Student: The target is UPF0102 protein BRLA_c033240 from Brevibacillus: MTDRRRLIGQIGESRACDYLESLGYSIIGRNVRLSQGEIDIIAMEQRTVVFVEVRSRIGKKGVTPRYGSPVESITPRKQQKLRQLALAYLQNHTQSYDSFRIDAIAVWIPPDLSLSGEGLEHYKCI

The starting minibinder is: SMNKEEIFELIIEIIEIAYEALKKGKMSKRDYKSIVETLLSILDKIEKVNDEELYKRFEEFLKELKRKIKSKIKEKEKKKKKKKNN

Backbone model:
Amino acid sequence: MTDRRRLIGQIGESRACDYLESLGYSIIGRNVRLSQGEIDIIAMEQRTVVFVEVRSRIGKKGVTPRYGSPVESITPRKQQKLRQLALAYLQNHTQSYDSFRIDAIAVWIPPDLSLSGEGLEHYKCI
Amino acid sequence: SMNKEEIFELIIEIIEIAYEALKKGKMSKRDYKSIVETLLSILDKIEKVNDEELYKRFEEFLKELKRKIKSKIKEKEKKKKKKKNN
């Protein structure tokens, strides 16, 4: 992974957090490491724990086409892995919750990091 | 010794400070663009080179850049308070 691609990924996660907070979510954790892998974002929407997978792209939304939907780019194997990570997290934490779900957020970050070219799509319950 | 990861984390931190300042109107678009271009240039250079002396120079530069950005943001906050009171 190039340093530029890694930077874009971390910026994309920050944009996803800003977006979720703007909707009233509380961010519980970022880049949470478990024995089986990492969770990009853990948030609370009211009494629902939301595990978020972030997919960052270099480019502008609407100009840089994406092949497939975010659902198609997140394979059934990856979806199962995310569910396993979510359950492992919940088993070891005591926060009060009614339910949980797994979301995906796609973020477009222009290579010059300009604000005008950023874009975001939120896919609930993947 | 100084390593590439510490430089990378400084770059991210400075981008986030500048981005928040831009969003809040405490940094001009021109200044933001200049800062980002500088940071991306440094990132590209450290990707190609494994040189501890170069890393030390970049760390010193980045720490000073962060300090100057934070100082300029504070100056803009003081100017906004004076305008609001007038």
């Amino acid at each position: 992974m190039t340093d530029r691609r890694r930077l874009i990924g971390q910026i994309g996660e920050s944009r996803a957090c800003d977006y979720l907070e703007s909707l009233g979510y509380s961010i519980i954790g970022r880049n949470v490491r478990l024995s089986q892998g990492e969770i990009d974002i853990i948030a609370m929407e009211q009494r629902t724990v939301v595990f978020v997978e972030v997919r960052s792209r270099i480019g502008k939304k609407g100009v840089t086409p994406r092949y497939g939907s975010p659902v198609e780019s997140i394979t059934p194997r990856k979806q199962q892995k995310l569910r396993q990570l979510a359950l492992a997290y919940l088993q070891n934490h005591t926060q009060s919750y009614d339910s949980f779900r797994i979301d995906a957020i796609a973020v477009w970050i222009p290579p010059d990091l300009s604000l005008s070219g950023e874009g975001l799509e939120h896919y609930k319950c993947i | 010794s100084m390593n590439k990861e510490e430089i990378f984390e400084l770059i991210i931190e400075i981008i986030e400070i500048a981005y928040e300042a831009l969003k809040k109107g405490k940094m001009s678009k021109r200044d933001y663009k200049s800062i980002v271009e500088t940071l991306l240039s440094i990132l590209d250079k450290i990707e190609k080179v494994n040189d501890e002396e170069l890393y030390k120079r970049f760390e010193e530069f980045l720490k000073e850049l962060k300090r100057k950005i934070k100082s300029k943001i504070k100056e803009k906050e003081k100017k906004k308070k004076k305008k609001k009171n007038n």

Tutor: All structures and binding outcomes here come from computation, with no experimental measurement behind them.

Student: What happens with Glu5→Asp, Ile11→Val and Glu20→Lys, all in the binder's first helix?

Tutor: The design is inferior by the score, so the starting sequence remains the parent. Asp5 keeps the salt bridge to target Arg6, and Val11, like the isoleucine, only grazes target Leu7. Lys20 removes a like-charge pairing with target Asp18 but hardly reaches it. Elsewhere, binder Lys4 loses its salt bridge to target Asp3, and binder Leu43 loses contact with target Asp3 and Arg4. Those losses may explain the result, but cannot be traced to one substitution.

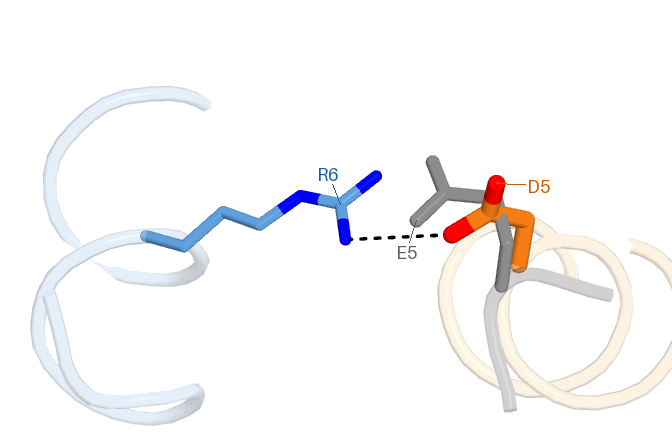
Glu5→Asp beside target Arg6, with the old side chain gray, the new one orange and target residues blue. Only one of the repeated predictions is pictured each time, with dashes for its possible hydrogen bonds; the text goes by what most predictions agree on, which may be fewer bonds.

Student: How about Phe8→Leu in the first helix with Glu47→Asp in the second?

Tutor: The predicted effect is strongly negative. The parent's Phe8 lies against target Asp3, Arg6 and Leu7, whereas leucine reaches only Arg6. Asp47 still sits against the like-charged target Asp3, as glutamate does. I suspect the loss of the ring's broad surface, though the two changes are not separated.

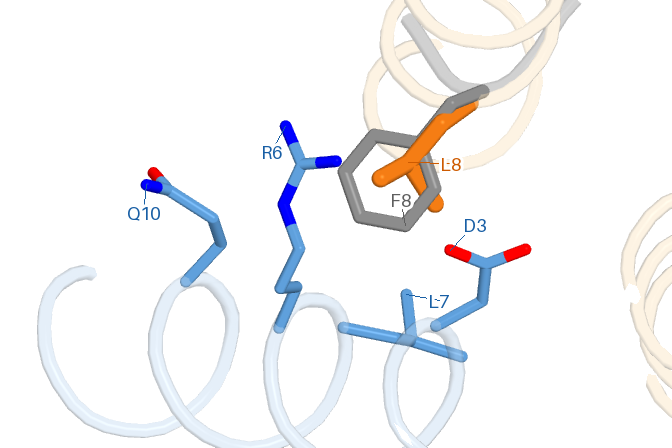
Phe8→Leu with target Asp3, Arg6, Leu7 and Gln10.

Student: And Glu5→Met with Glu16→Gln?

Tutor: That pair is predicted to weaken binding greatly. In the parent, these first-helix glutamates form salt bridges with target Arg6 and Arg15, respectively, and neither replacement is charged. The variant cannot be placed reliably on the target, so its contacts are unknown and neither bridge is shown to be essential.

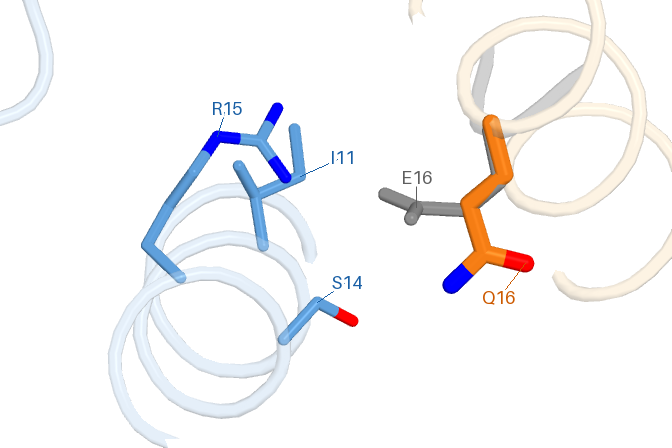
Glu16→Gln, overlaid on the parent's pose, near target Ile11, Ser14 and Arg15.

Student: What do Phe8→Glu and Asp44→Glu do?

Tutor: They give a design far inferior by the score, with no dependable docking. Binder Asp44, in the second helix, pairs with target Arg4, and glutamate keeps that charge on a longer arm. Glu8 is more drastic, putting an acid where the ring covers target Leu7 and neighbors Asp3, which plausibly costs packing and adds repulsion.

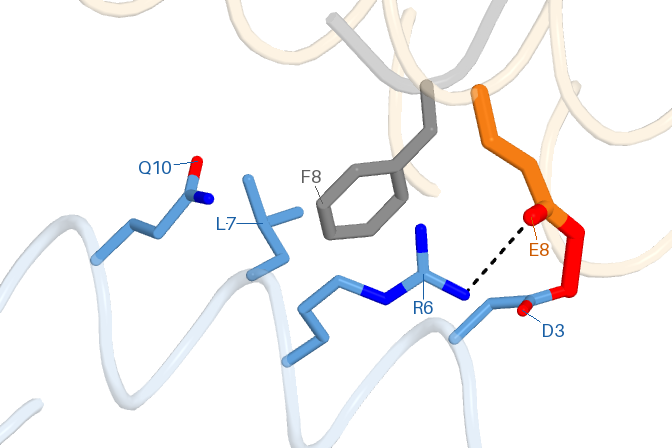
Phe8→Glu among target Asp3, Arg6, Leu7 and Gln10.

Student: Suppose we combine Phe8→Asp, Lys23→Ala and Ile46→Tyr.

Tutor: Binding is predicted to weaken sharply, and the pose becomes uncertain. In the parent, Lys23 of the first helix only brushes target Asp18, and Ile46 of the second only brushes target Asp3. Phe8 has much more contact to lose, and a short, charged aspartate is probably a poor cover for target Leu7.

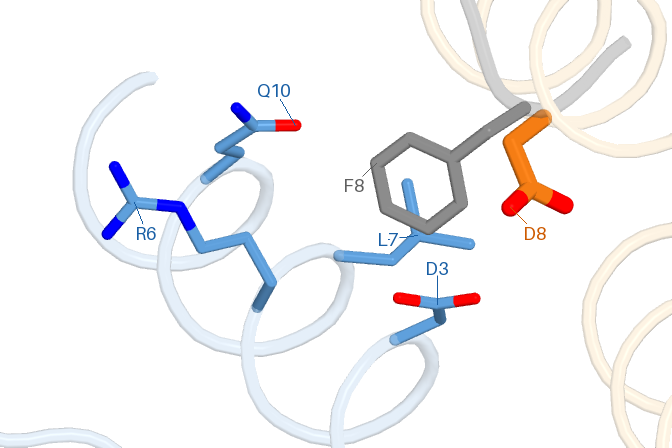
Phe8→Asp alongside target Asp3, Arg6, Leu7 and Gln10.

Student: Where do Glu16→Leu, Ile17→Leu and Glu47→Lys lead?

Tutor: To a large negative predicted effect. Leu16 cannot keep the salt bridge to target Arg15, while its neighbor, binder Ile17, has no lasting target contact to lose. Lys47 should, on charge alone, suit target Asp3 better than glutamate. With no trustworthy model of the complex, the contacts leave this result unexplained.

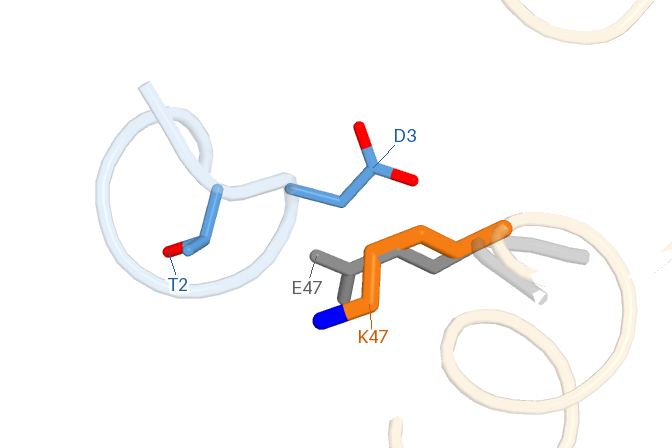
Glu47→Lys, superimposed on the parent's pose, beside target Thr2 and Asp3.

Student: What about Phe8→Tyr, Lys23→Ile and Asp44→Gly?

Tutor: By the score, this is much inferior, and its placement is unresolved. Tyr8 keeps the ring but adds a hydroxyl to accommodate near target Asp3, Arg6 and Leu7. Ile23 replaces a marginal contact with target Asp18. Gly44 gives up the salt bridge to target Arg4 and may also loosen the second helix, since glycine makes the backbone flexible.

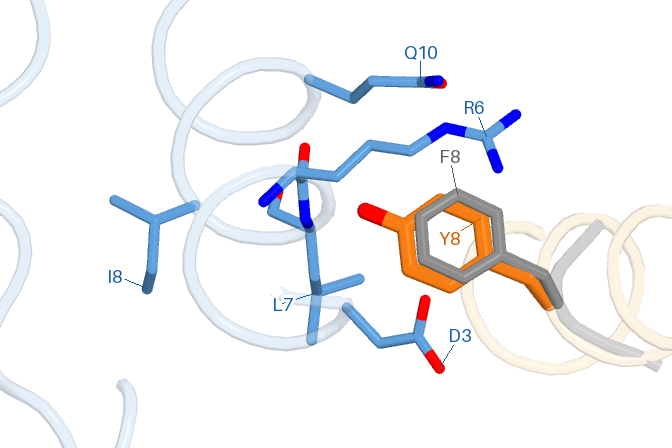
Phe8→Tyr, set on the parent's pose, with target Asp3, Arg6, Leu7, Ile8 and Gln10.

Student: How does the first helix take Glu5→Gln, Ile12→Met and Glu16→Leu?

Tutor: Together they are predicted to weaken binding severely. The charges facing target Arg6 and Arg15 both go, and the branched Ile12, which rests against target Leu7 and Gln10, becomes a longer, more flexible methionine. No credible pose emerges to show which change matters.

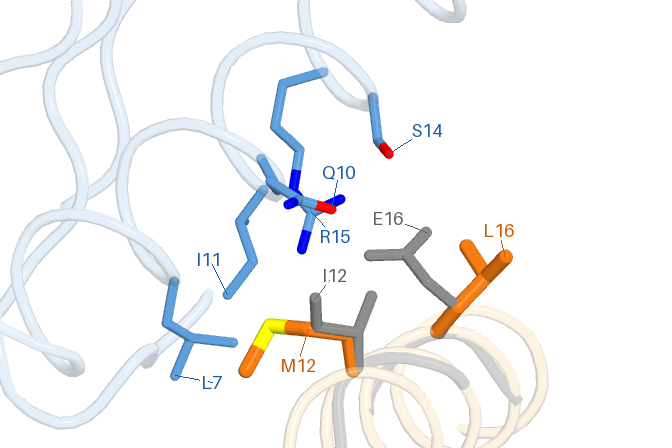
Ile12→Met and Glu16→Leu, overlaid on the parent's pose, near target Leu7, Gln10, Ile11, Ser14 and Arg15.

Student: And Glu20→Asp, Leu40→Phe and Leu43→Gln?

Tutor: The predicted effect is heavily negative, with no settled binding position. Asp20 retains the negative charge that the parent holds near target Asp18. In the second helix, Leu40 leans on target Arg4, and Leu43 on target Asp3, Arg4 and Leu7. A bulky ring and a polar amide may fit that surface less well than the leucines.

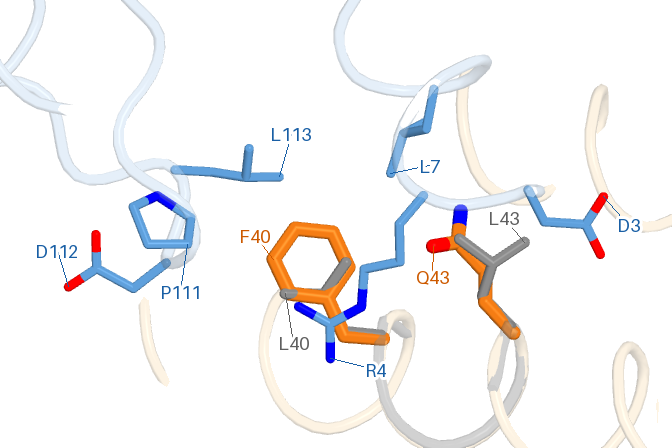
Leu40→Phe and Leu43→Gln, placed on the parent's pose, near target Asp3, Arg4, Leu7 and Leu113.

Student: What comes of Lys4→Arg, Glu16→Asn and Leu40→Val?

Tutor: The result is far inferior by the score. Arg4, early in the binder's first helix, keeps the charge that pairs with target Asp3. Asn16 lacks the charge for target Arg15, and the shorter Val40 may fall short of target Arg4. These are chemical expectations only, since the docking is too uncertain to read.

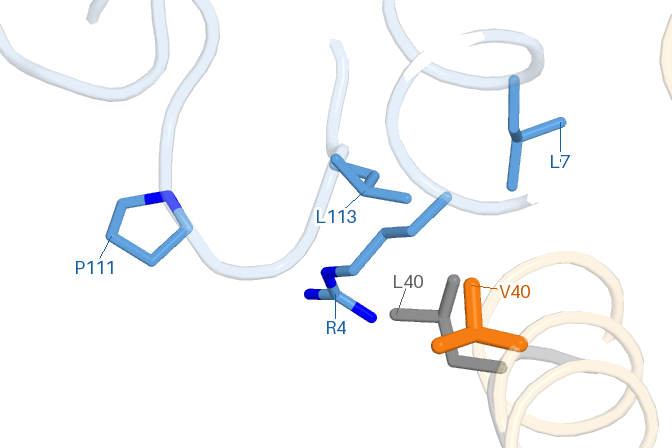
Leu40→Val with target Arg4, Leu7, Pro111 and Leu113.

Student: What if we make Phe8→Tyr, Glu16→His and Glu20→Trp?

Tutor: Predicted binding weakens greatly, and no reliable complex appears. Trp20 removes the acid near target Asp18 but adds considerable bulk, while His16 replaces the partner of target Arg15. Tyr8 again alters the ring over target Leu7. That recurrence hints that even an added hydroxyl is unwelcome, though it never occurs alone.

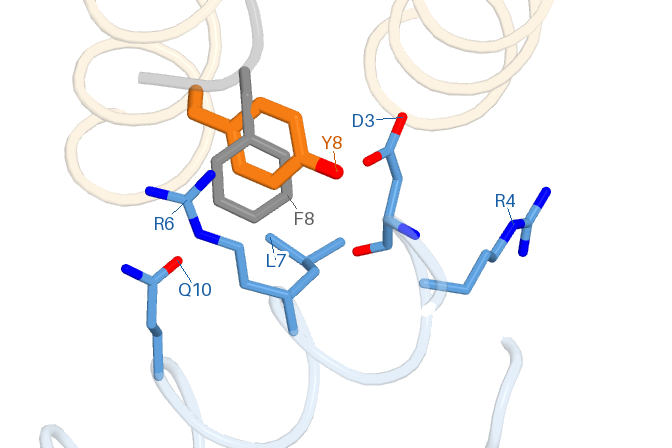
Phe8→Tyr near target Asp3, Arg4, Arg6, Leu7 and Gln10.

Student: How do Ile15→Val, Glu16→Leu and Val36→Ile fare?

Tutor: Their predicted effect is negative and large. Binder Ile15 nestles among target Leu7, Ile11 and Leu113, and binder Val36 meets that same Leu113 from the second helix. Shrinking one and enlarging the other could spoil a close hydrophobic fit. Leu16 also drops the bridge to target Arg15, and without a firm pose the causes stay entangled.

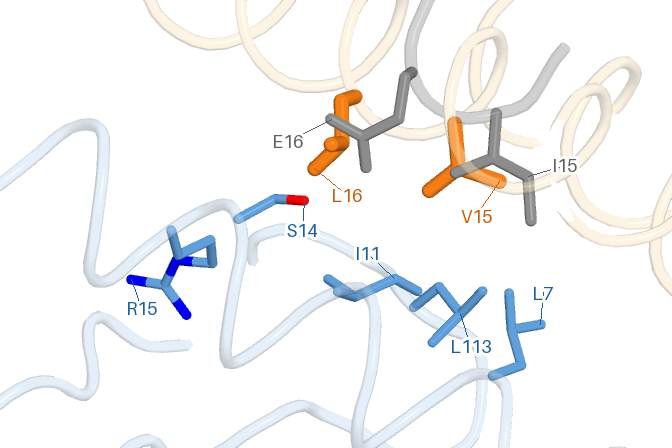
Ile15→Val and Glu16→Leu with target Leu7, Ile11, Ser14, Arg15 and Leu113.

Student: And Glu16→Tyr with Tyr32→Phe?

Tutor: This design is markedly inferior by the score, and its docking is doubtful. Binder Tyr32, in the second helix, hydrogen-bonds to the backbone of target Leu113, and phenylalanine lacks the hydroxyl for that. Tyr16 puts a large ring in place of the acid facing target Arg15. Either change could contribute.

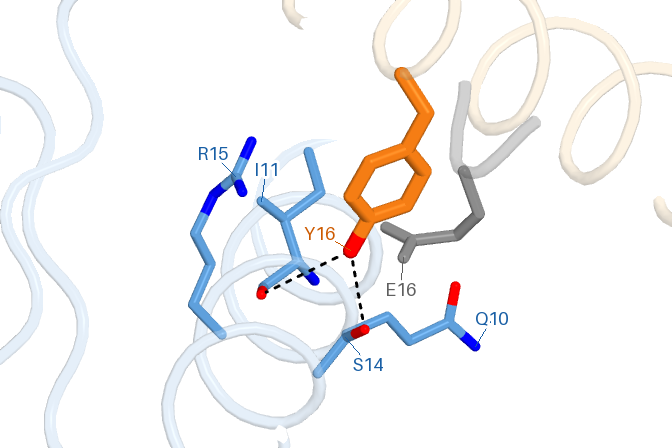
Glu16→Tyr beside target Gln10, Ile11, Ser14 and Arg15.

Student: What happens with Tyr19→Arg and Lys29→Ala?

Tutor: The pair is predicted to strengthen binding, and this design becomes the parent. Tyr19, in the first helix, hydrogen-bonds to target Arg15 and Glu118 and lies against Arg15 and Leu115. Arginine instead forms a salt bridge with target Glu118 and a hydrogen bond to the backbone of target Leu113. Binder Glu16 also trades its bridge to target Arg15 for a hydrogen bond to target Ser14.

Student: Which substitution is responsible?

Tutor: Probably Arg19, whose long, positive side chain suits both an acid and a backbone carbonyl. Position 29, in the second helix, makes no steady target contact with either residue, although an indirect contribution remains possible.

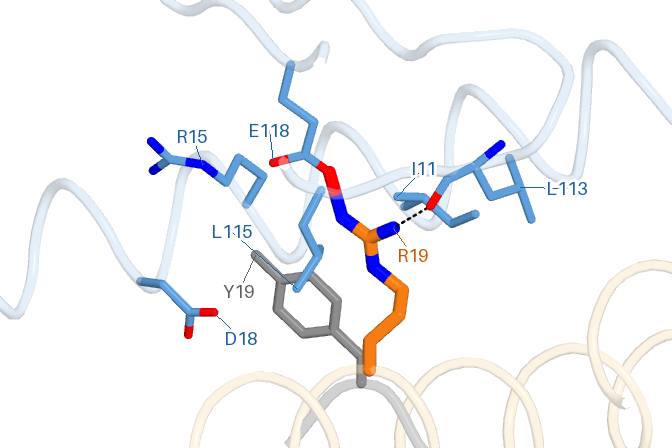
Tyr19→Arg with target Ile11, Arg15, Asp18, Leu113, Leu115 and Glu118.

Student: On that parent, what do Phe8→Asp, Leu40→Glu and Glu47→His do?

Tutor: They are predicted to weaken binding substantially, leaving no convincing pose. His47 removes a like charge beside target Asp3, and Glu40 could in principle pair with target Arg4. But acids now replace both the ring over target Leu7 and the leucine against target Arg4, and I infer that the lost hydrophobic packing outweighs any attraction.

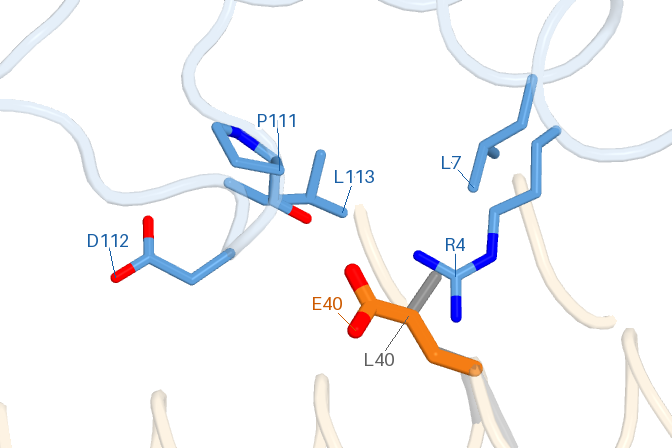
Leu40→Glu, overlaid on the parent's pose, near target Arg4, Leu7, Pro111, Asp112 and Leu113.

Student: How about Ile12→Val, Glu16→Leu and Lys79→Glu?

Tutor: The predicted effect is positive, and all three carry forward into a new parent. Leu16 exchanges the hydrogen bond to target Ser14 for packing against Ser14 and Ile11, plausibly extending the hydrophobic interface. Val12 stays against target Gln10 but no longer reaches Leu7. Position 79, in the third helix, has no lasting target contact before or after.

Student: Why does Leu16 appear in inferior designs too?

Tutor: Those have different accompanying substitutions, and their parent has Glu16 paired with target Arg15. With Arg19 present, that bridge is already gone, so leucine may cost less. This is an inference, since Leu16 is never made alone.

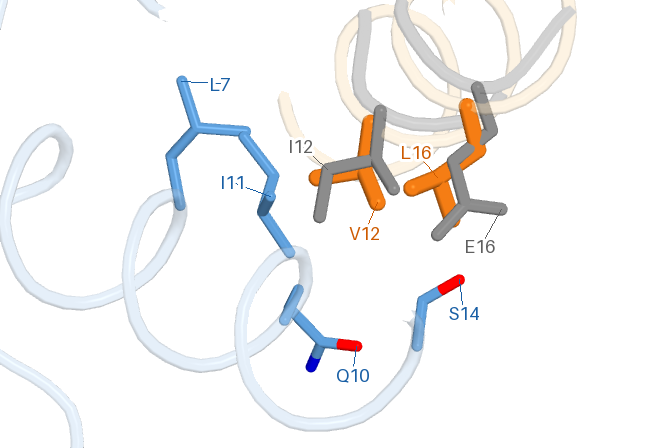
Glu16→Leu and Ile12→Val with target Leu7, Gln10, Ile11 and Ser14.

Student: And Val49→Thr with Tyr55→Leu?

Tutor: The design is about level by the score, so the parent stays. Binder position 49 lies in a loop and 55 in the third helix, and neither holds a steady target contact before or after. Binder Lys4 loses its salt bridge to target Asp3, with little apparent cost.

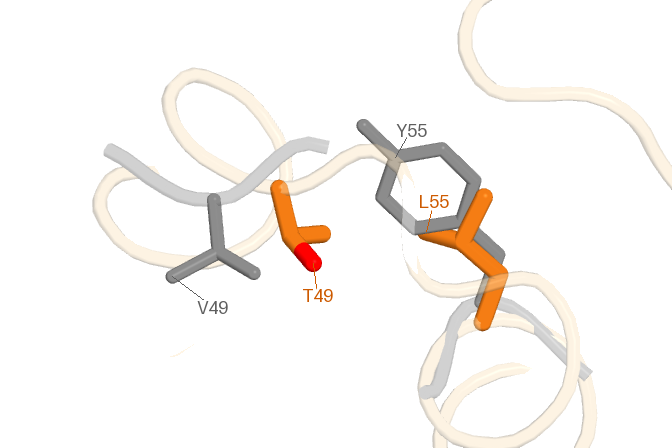
Val49→Thr and Tyr55→Leu, with no target residue near enough to be drawn.

Student: Which design is best overall?

Tutor: The one carrying Ile12→Val, Glu16→Leu, Tyr19→Arg, Lys29→Ala and Lys79→Glu. It is far superior to the start by the score, and its interface is predicted with confidence. Its sequence is: SMNKEEIFELIVEIILIAREALKKGKMSARDYKSIVETLLSILDKIEKVNDEELYKRFEEFLKELKRKIKSKIKEKEKEKKKKKNN

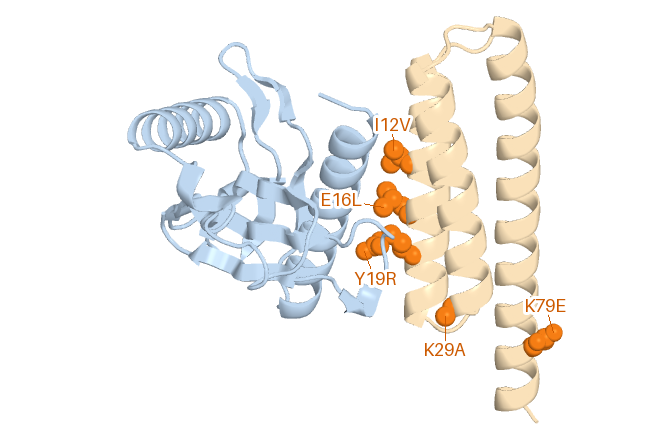
The whole final complex, with the target pale blue, the binder pale orange and side chains that differ from the start as orange spheres.

Student: So what does this target want from a binder?

Tutor: The predictions favor a hydrophobic face along the target helix bearing Leu7 and Ile11. The binder supplies an aromatic Phe8 and aliphatic Val12, Ile15 and Leu16 from its first helix, with Leu40 and Leu43 from its second. Binder Ile15, Val36 and Leu22 carry that face onto target Leu113 and Leu115.

Around it, they favor matched polar groups. Binder Arg19 pairs with target Glu118, and both it and binder Tyr32 hydrogen-bond to the backbone of target Leu113. Binder Lys4, Glu5, Lys23 and Asp44 pair with target Asp3, Arg6, Asp18 and Arg4, respectively. The starting bridge to target Arg15 appears dispensable.

The predictions argue against replacing binder Phe8, putting polar residues at 40 or 43, resizing 15, 36 or 40, and removing the hydroxyl of Tyr32. Binder Glu20 and Glu47 still face like charges, yet no design that changes them comes out ahead. Because every design combines substitutions, these are tendencies, and the most consistent is to keep Phe8.